The target was a DUF4262 domain-containing protein from Pseudomonadota.

Target sequence: MALGKFENGIAAHKNAVADAIEHHGIHVRHVPGYAYTVGCSDIGLPELLVEKMPREQSDELLRLLFLAAERRDTPAKSWDEVAVVTPKPGFESLSVDQVKTRLFDARTHYGHWKISAVKVLVPGVPRD

Starting minibinder sequence: SFKKTKKDIIKLVEGTYEDPDYKNYPDERKNIIKNFLKSIKKTKNKKEAIKVIMKAYKEVNKKTKSKEDRDLFLDLGMFMMRAEDD

Computed backbone of the complex, before any changes:
């Protein structure tokens, strides 16, 4: 395979992420085993990551959390203030290394690694 | 560094086995993942690793057409290309 086709794939993906954020306010990226957001930083909140949850459920959860935050009359300062989902999830900060190794679309979109992110801790979903 | 990046790639791809949907992956998709892990573990430098990643990218596009896996191997390619030599 020519390197140029690989680079074209990278560019096309970057554009798709930008388009999703422009049209919906977030991009939800699915990786085997987990999913995360790109765009929550634009409303002053950490990006969200959820793992070990079926694809459709993770997509719905992340989009519902973002929508709840976006609808607020007063901008939330943390995800703990966004209490629309029952049972209420917990949120655990991701380390710099976890962000760098897992949130590639966020790095590509923002152009840097100064990205705050939290793992969504959902009751009833296995941890570790 | 190459060694750290390789370790991180292996860990990330091994996370596929913990995907609740893994049991429903077509056999060809599972085989690409398994073969990638076997091949990437044998690589000794950035150039070899990039070749292995690009091969997996090509196989996904040809055989499974899985958008999720395609995007994964794009990520891994970018990650390894940015790695500093050891």
């Amino acid at each position: 395979m020519a390197l140029g086709k690989f680079e074209n794939g990278i560019a096309a993906h970057k554009n798709a992420v930008a388009d999703a954020i422009e049209h919906h306010g977030i991009h939800v990226r699915h990786v085997p085993g987990y999913a995360y957001t790109v765009g929550c930083s634009d409303i002053g909140l950490p990006e969200l990551l959820v793992e070990k949850m079926p694809r459709e459920q993770s997509d719905e959860l992340l989009r519902l959390l973002f929508l709840a935050a976006e609808r607020r009359d007063t901008p939330a300062k943390s995800w703990d203030e966004v209490a629309v989902v029952t049972p209420k999830p917990g949120f655990e900060s991701l380390s710099v290394d976890q962000v760098k190794t897992r949130l590639f679309d966020a790095r590509t979109h923002y152009g840097h690694w100064k990205i705050s992110a939290v793992k969504v801790l959902v009751p009833g979903v296995p941890r570790d | 560094s190459f060694k750290k990046t390789k370790k991180d790639i292996i860990k990330l791809v091994e996370g596929t086995y913990e995907d609740p949907d893994y049991k429903n992956y077509p056999d060809e998709r599972k085989n690409i993942i398994k073969n990638f892990l076997k091949s990437i573990k044998k690589t000794k430098n950035k150039k070899e690793a990039i070749k292995v990643i690009m091969k997996a990218y090509k196989e996904v596009n040809k055989k499974t057409k899985s958008k999720e896996d395609r995007d994964l191997f794009l990520d891994l390619g970018m990650f390894m290309m940015r790695a500093e030599d050891d």

Binding was never measured; all structures and outcomes described here are computational predictions.

In the first round, M54L in helix 3 of the binder left predicted binding essentially unchanged. Met54 had rested against target Met1, Leu3 and Phe6, whereas the shorter, branched leucine lay against Ala2 and Phe6. Either hydrophobic side chain apparently suited this N-terminal patch. The starting design remained the template, the best design so far and the basis for further replacements.

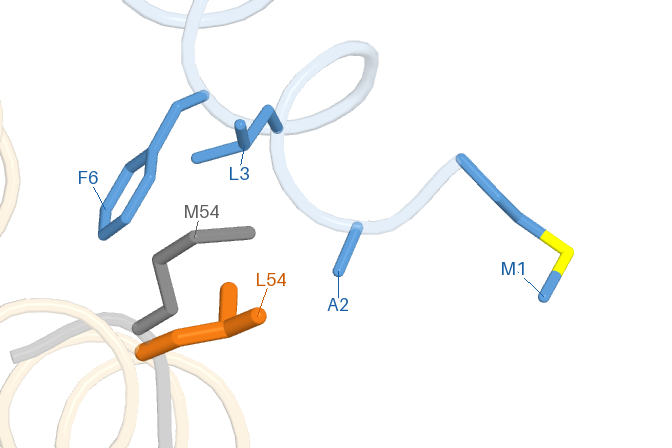
M54L beside target Met1, Ala2, Leu3 and Phe6, with the old side chain in gray, the new one in orange and target residues in blue. Throughout, dashed lines are the polar contacts of just the one model drawn; some don't hold up in repeat predictions, and the text doesn't count them.

Round 2 combined I50L/M54L/K58D/A83S, and predicted binding was improved. In binder helix 3, Leu54 kept the contact with target Phe6, and Asp58 grazed target Lys5, where Lys58 had made no lasting contact. Position 50 in the same helix and loop position 83 had no stable target partner before or after. Exchanging a positive charge for a negative one near Lys5 may have helped, but no single replacement could be credited. This variant became the template.

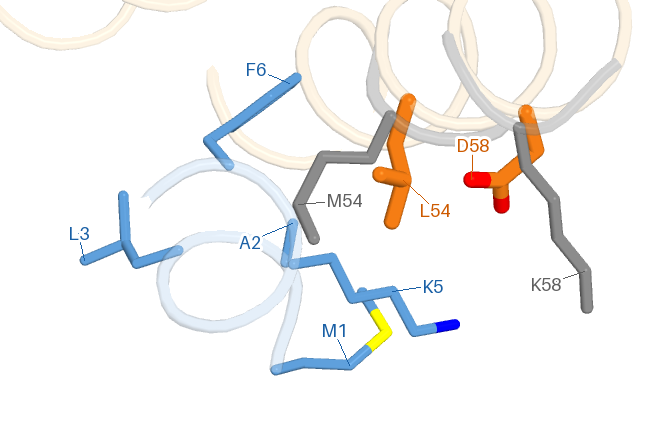
M54L and K58D with target Met1, Ala2, Leu3, Lys5 and Phe6.

D8S/G15M/E18H/L54W, tried in round 3, came out behind the template in the prediction. In binder helix 1, Ser8 removed a negative charge near target Asp97 but gave up most of the contact with Thr101. Binder Met15 reached target Glu51, His18 lay against target Lys52 as Glu18 had, and the unaltered Leu12 settled against target Tyr34. In helix 3, Trp54 stayed on target Phe6. The added contacts brought no net benefit, and the loss could not be traced to one replacement. None was kept.

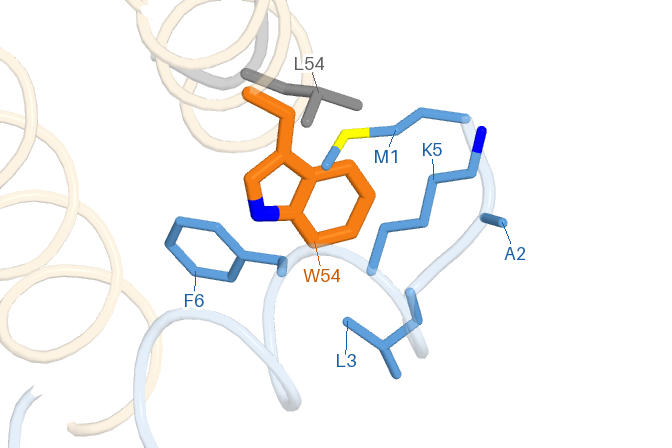
L54W with target Met1, Ala2, Leu3, Lys5 and Phe6.

In round 4, L12Y made the modelled interaction much weaker and was discarded. Leu12, in binder helix 1, had only brushed target Val31, Tyr34, Thr101 and Phe104. Tyrosine pressed against Tyr34 and Phe104 and formed a hydrogen bond to Tyr34. These seemingly favorable contacts did not explain the result. One possibility is that the larger, rigid ring was hard to accommodate without disturbing the surrounding fit.

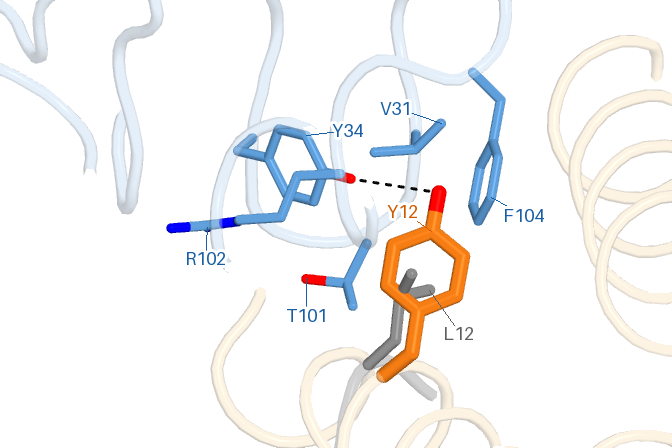
L12Y among target Val31, Tyr34, Thr101, Arg102 and Phe104.

Round 5 introduced E68N in helix 4 and gave a far poorer predicted binder. Both side chains lay against target His30, but the salt bridge from Glu68 to target Arg55 became a hydrogen bond from the shorter, neutral asparagine. This suggested that the charge of glutamate, perhaps together with its reach, mattered opposite the arginine. Glu68 was retained.

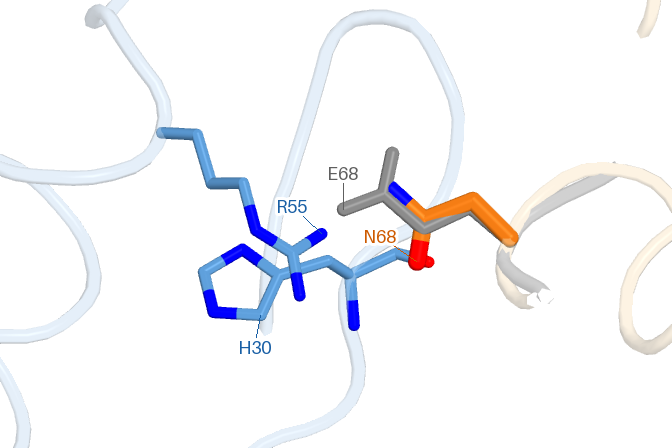
E68N with target His30 and Arg55.

Y57A, the replacement in round 6, was expected to reduce affinity. Tyr57 in binder helix 3 had leaned on target Phe6, and alanine kept no stable contact with the target. In helix 4, binder Glu68 also lost its packing against target His30, and binder Asp71 its backbone hydrogen bond with target Arg29. The aromatic ring may therefore have both covered Phe6 and helped to seat the neighboring helix. The template kept its tyrosine.

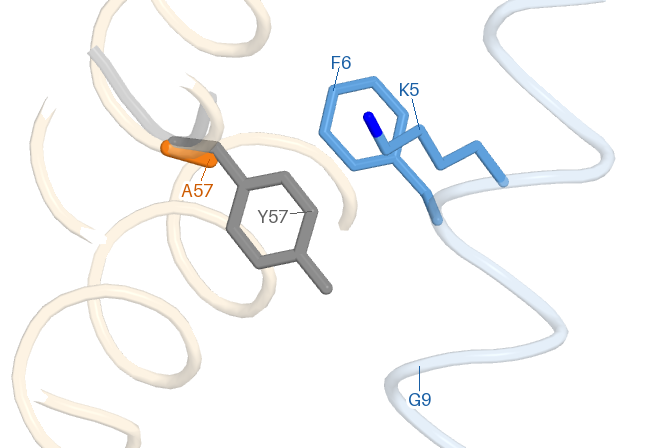
Y57A near target Lys5, Phe6 and Gly9.

With L12Y/T16Q/D19F/D75W in round 7, predicted binding was greatly reduced. In the template, binder Thr16 had touched target Pro32, loop residue Asp19 had hydrogen-bonded to the backbone of target Gly33, and Asp75 in helix 4 had paired with target Arg29 while lying against Phe104. The variant could not be placed reliably on the target, so its contacts were unknown. L12Y had already been unfavorable alone, and losing the Asp75 salt bridge might have added to the cost. The set was dropped.

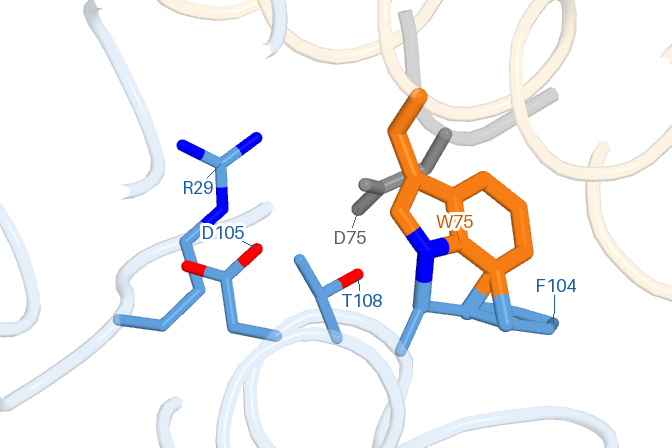
D75W with target Arg29, Phe104, Asp105 and Thr108.

In round 8, L72M in helix 4 came out behind in the prediction. Leu72 had contacted target Pro32, and methionine reached both Pro32 and Val31, so the contacts offered no clear reason for the decline. A more flexible side chain may have been costlier to hold in place than the branched leucine, which stayed in the template.

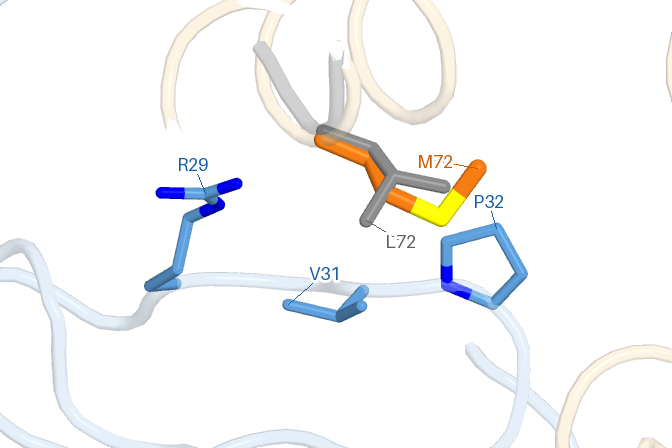
L72M beside target Arg29, Val31 and Pro32.

Round 9 tested P26T, and the modelled interaction got stronger. Neither proline nor threonine at this binder loop position made a persistent contact with the target, leaving the gain without a direct explanation. Proline restricts the backbone, and its removal could have let the loop adopt a more suitable shape. Thr26 was carried forward in the new template.

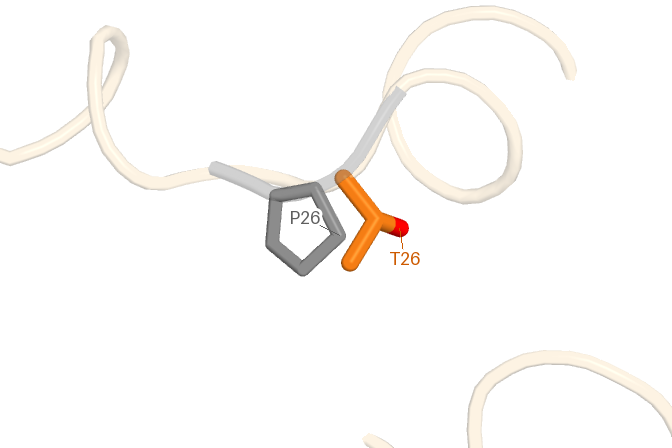
P26T in the binder, with no target residue near enough to be drawn.

S66D, in round 10, produced a better predicted binder and joined the template. This loop position had no stable target contact as either serine or aspartate, but the interface shifted elsewhere. Binder Asp19 exchanged its hydrogen bond to the target Gly33 backbone for a salt bridge with target Arg55, and binder Glu18 gained packing against target Lys52. Meanwhile, binder Asp21 lost its hydrogen bond to the Arg55 backbone, Leu72 left target Pro32, and the binder's own Arg29 came close to the similarly charged Arg55. The benefit was presumably indirect, perhaps through better charge pairing around Arg55 overall.

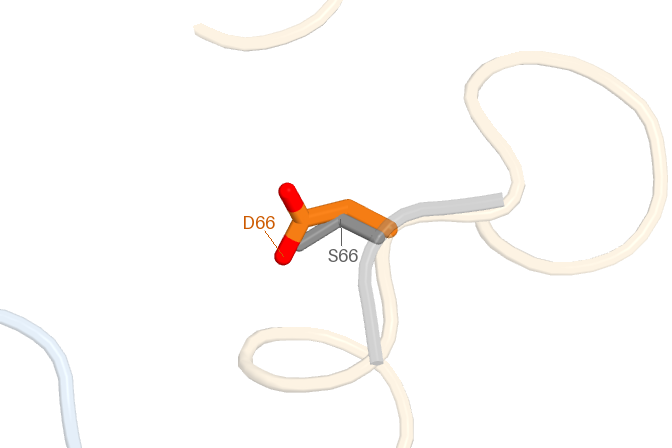
S66D in the binder, with no target residue within drawing range.

Round 11 restored starting residues through T26P/L54M/D58K/D66S, and predicted binding was sharply reduced. Met54 again touched target Met1 and Leu3 as well as Phe6, while binder positions 26, 58 and 66 made no lasting contact. The earlier hydrogen bonds from binder Asp19 and Asp21 to the target backbone returned, but the salt bridge from Asp19 to target Arg55 disappeared, as did the packing of binder Glu68 on target Pro32. The result agreed with the earlier gains without separating their contributions, and the reversions were rejected.

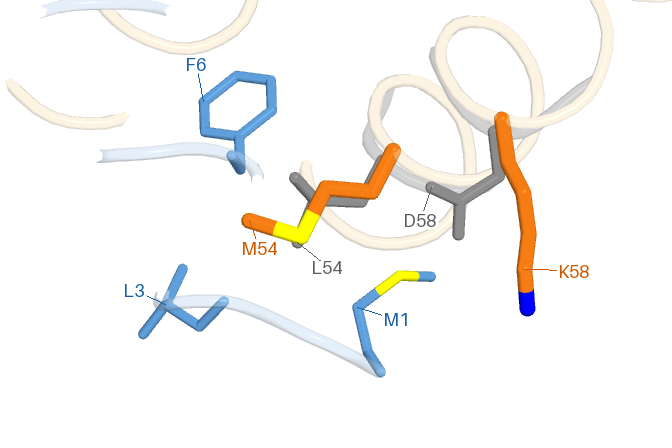
L54M and D58K with target Met1, Leu3 and Phe6.

In round 12, M78E in helix 4 came out about level with the template in the prediction. Glutamate rested on target Ile10 as methionine had. Its methylene groups may have supplied enough nonpolar surface while the charged end remained exposed to solvent. With no clear gain, Met78 was kept.

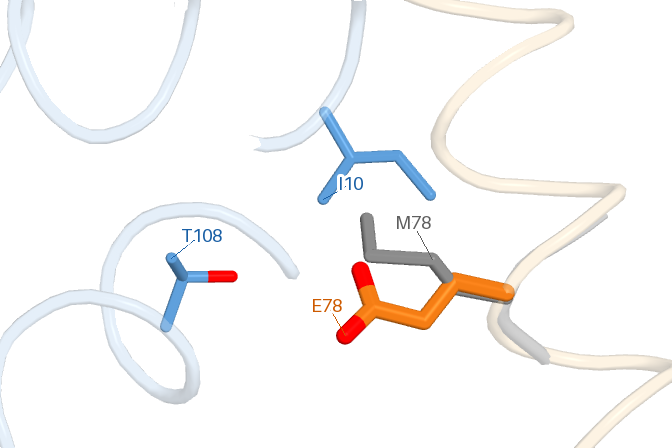
M78E near target Ile10 and Thr108.

Predicted binding was also essentially unchanged by E18S in round 13. Glu18, in binder helix 1, had lain along target Lys52 and formed a salt bridge with it, whereas serine scarcely reached the lysine. That ion pair seemed to contribute little, as is common when water competes for both charges. The template was not altered.

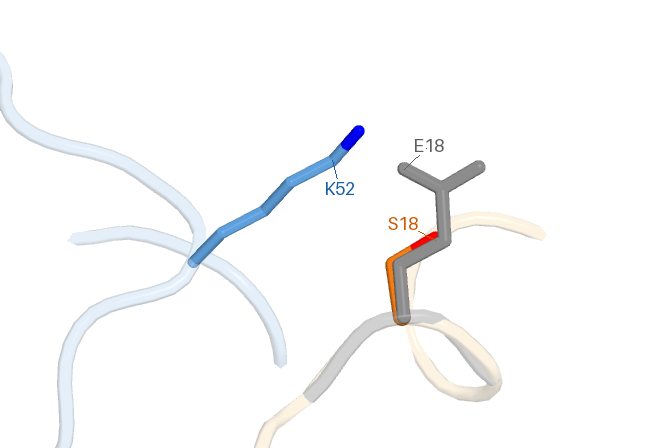
E18S opposite target Lys52.

Round 14 placed R82M in helix 4, with no appreciable effect on expected affinity. Arg82 had sat near target Arg107, a potentially repulsive pairing, and methionine packed against that residue instead. The apparent relief brought no advantage, possibly because the flexible arginines had repelled each other only weakly. Arg82 remained.

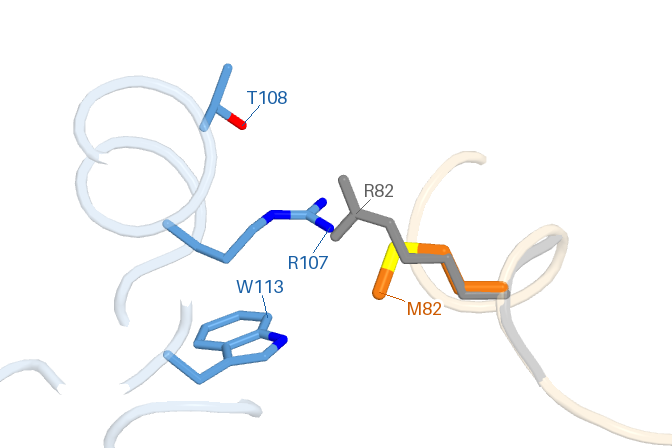
R82M with target Arg107, Thr108 and Trp113.

T16L/D21W/K55F/M78F, in round 15, fell far behind in the prediction. In the template, binder Thr16 had contacted target Pro32, Asp21 had formed a salt bridge with target Arg55, and Met78 had lain on target Ile10; Lys55 in binder helix 3 had no regular partner on the target. No trustworthy arrangement of the complex emerged for the variant. Added hydrophobic bulk and loss of the Asp21 charge were both plausible causes, but could not be told apart. None of the replacements was adopted.

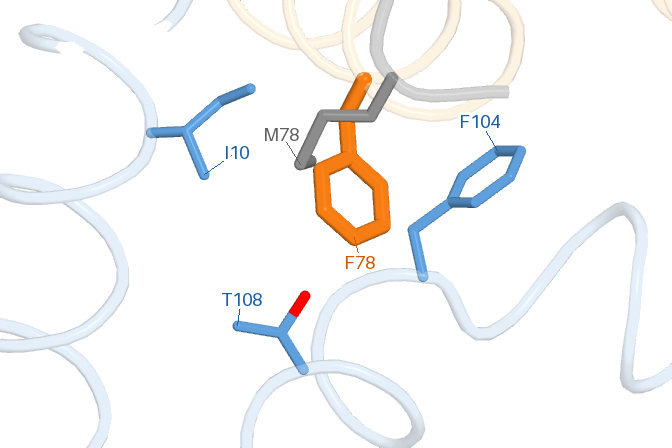
M78F with target Ile10, Phe104 and Thr108.

In round 16, M81D left the modelled interaction about as strong as before. Met81 in helix 4 had touched target Phe6, while aspartate made no sustained contact. Elsewhere, binder Asp21 regained its hydrogen bond to the target Arg55 backbone, and target Pro32 gained contact with binder Leu72 while losing Glu68. Met81 appeared dispensable, perhaps because binder Leu54, Tyr57 and Leu74 still surrounded Phe6. The template stayed as it was.

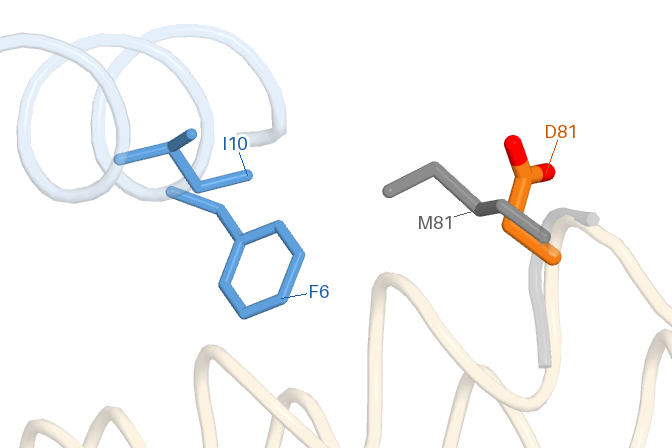
M81D near target Phe6 and Ile10.

Round 17 introduced D21I, which was expected to reduce affinity substantially. Isoleucine at this binder loop position lay against target Arg55 but could not reproduce the aspartate's salt bridge. Binder Thr16 also lost contact with target Pro32, and Glu18 disengaged from target Lys52. Contacts gained by binder Asp19, Leu54 and Leu72, with target Gly33, Ala2 and Pro32 respectively, did not compensate. The carboxylate probably helped to anchor the loop and the adjoining end of helix 1, and Asp21 was retained.

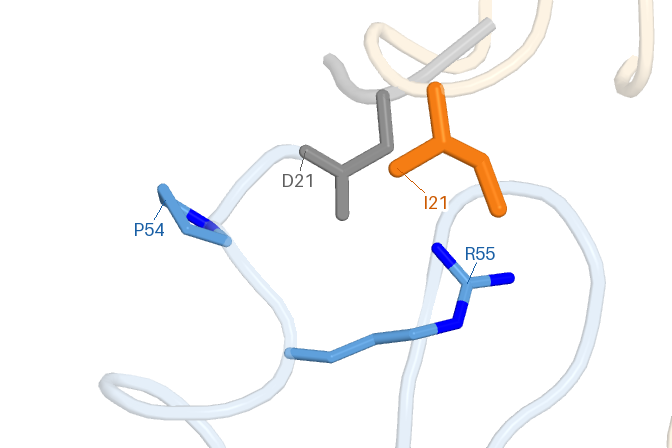
D21I beside target Pro54 and Arg55.

The best design overall was the template established in round 10, carrying P26T/I50L/M54L/K58D/S66D/A83S. It was a far better predicted binder than the starting design, and its interface was modelled with confidence.

Final sequence: SFKKTKKDIIKLVEGTYEDPDYKNYTDERKNIIKNFLKSIKKTKNKKEALKVILKAYDEVNKKTKDKEDRDLFLDLGMFMMRSEDD

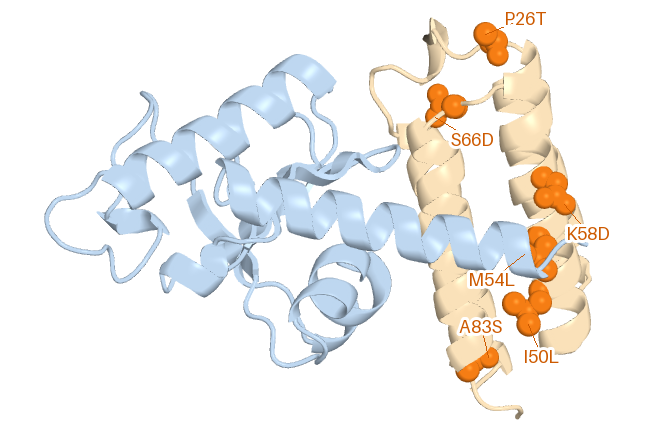
The whole final complex, with the target in pale blue, the binder in pale orange and the side chains that differ from the start as orange spheres.

Taken together, the predictions favored acidic binder side chains around target Arg55. Asp19, Asp21 and Glu68 all formed salt bridges with it in the final design, and the individual neutral replacements at 21 and 68 were both very costly. They also favored hydrophobic cover for target Phe6, with an aromatic residue such as tyrosine at binder position 57 and leucine or methionine at 54. In helix 4, Asp71 and Asp75 engaged target Arg29, Leu74 met target Phe6 and Gly9, and Phe79 met target Thr101 and Phe104, although none of these binder positions was tested alone. Away from direct contact, the binder loops fared better with threonine at 26 and aspartate at 66.

Binder positions 18, 78, 81 and 82 each tolerated a marked change in chemistry without a predicted gain. Leucine was preferred over tyrosine at 12 and over methionine at 72, even though the alternatives made closer or wider contact with the target. The predictions thus argued against removing the charges facing Arg55, trimming Tyr57 to alanine, or introducing several bulky side chains at once.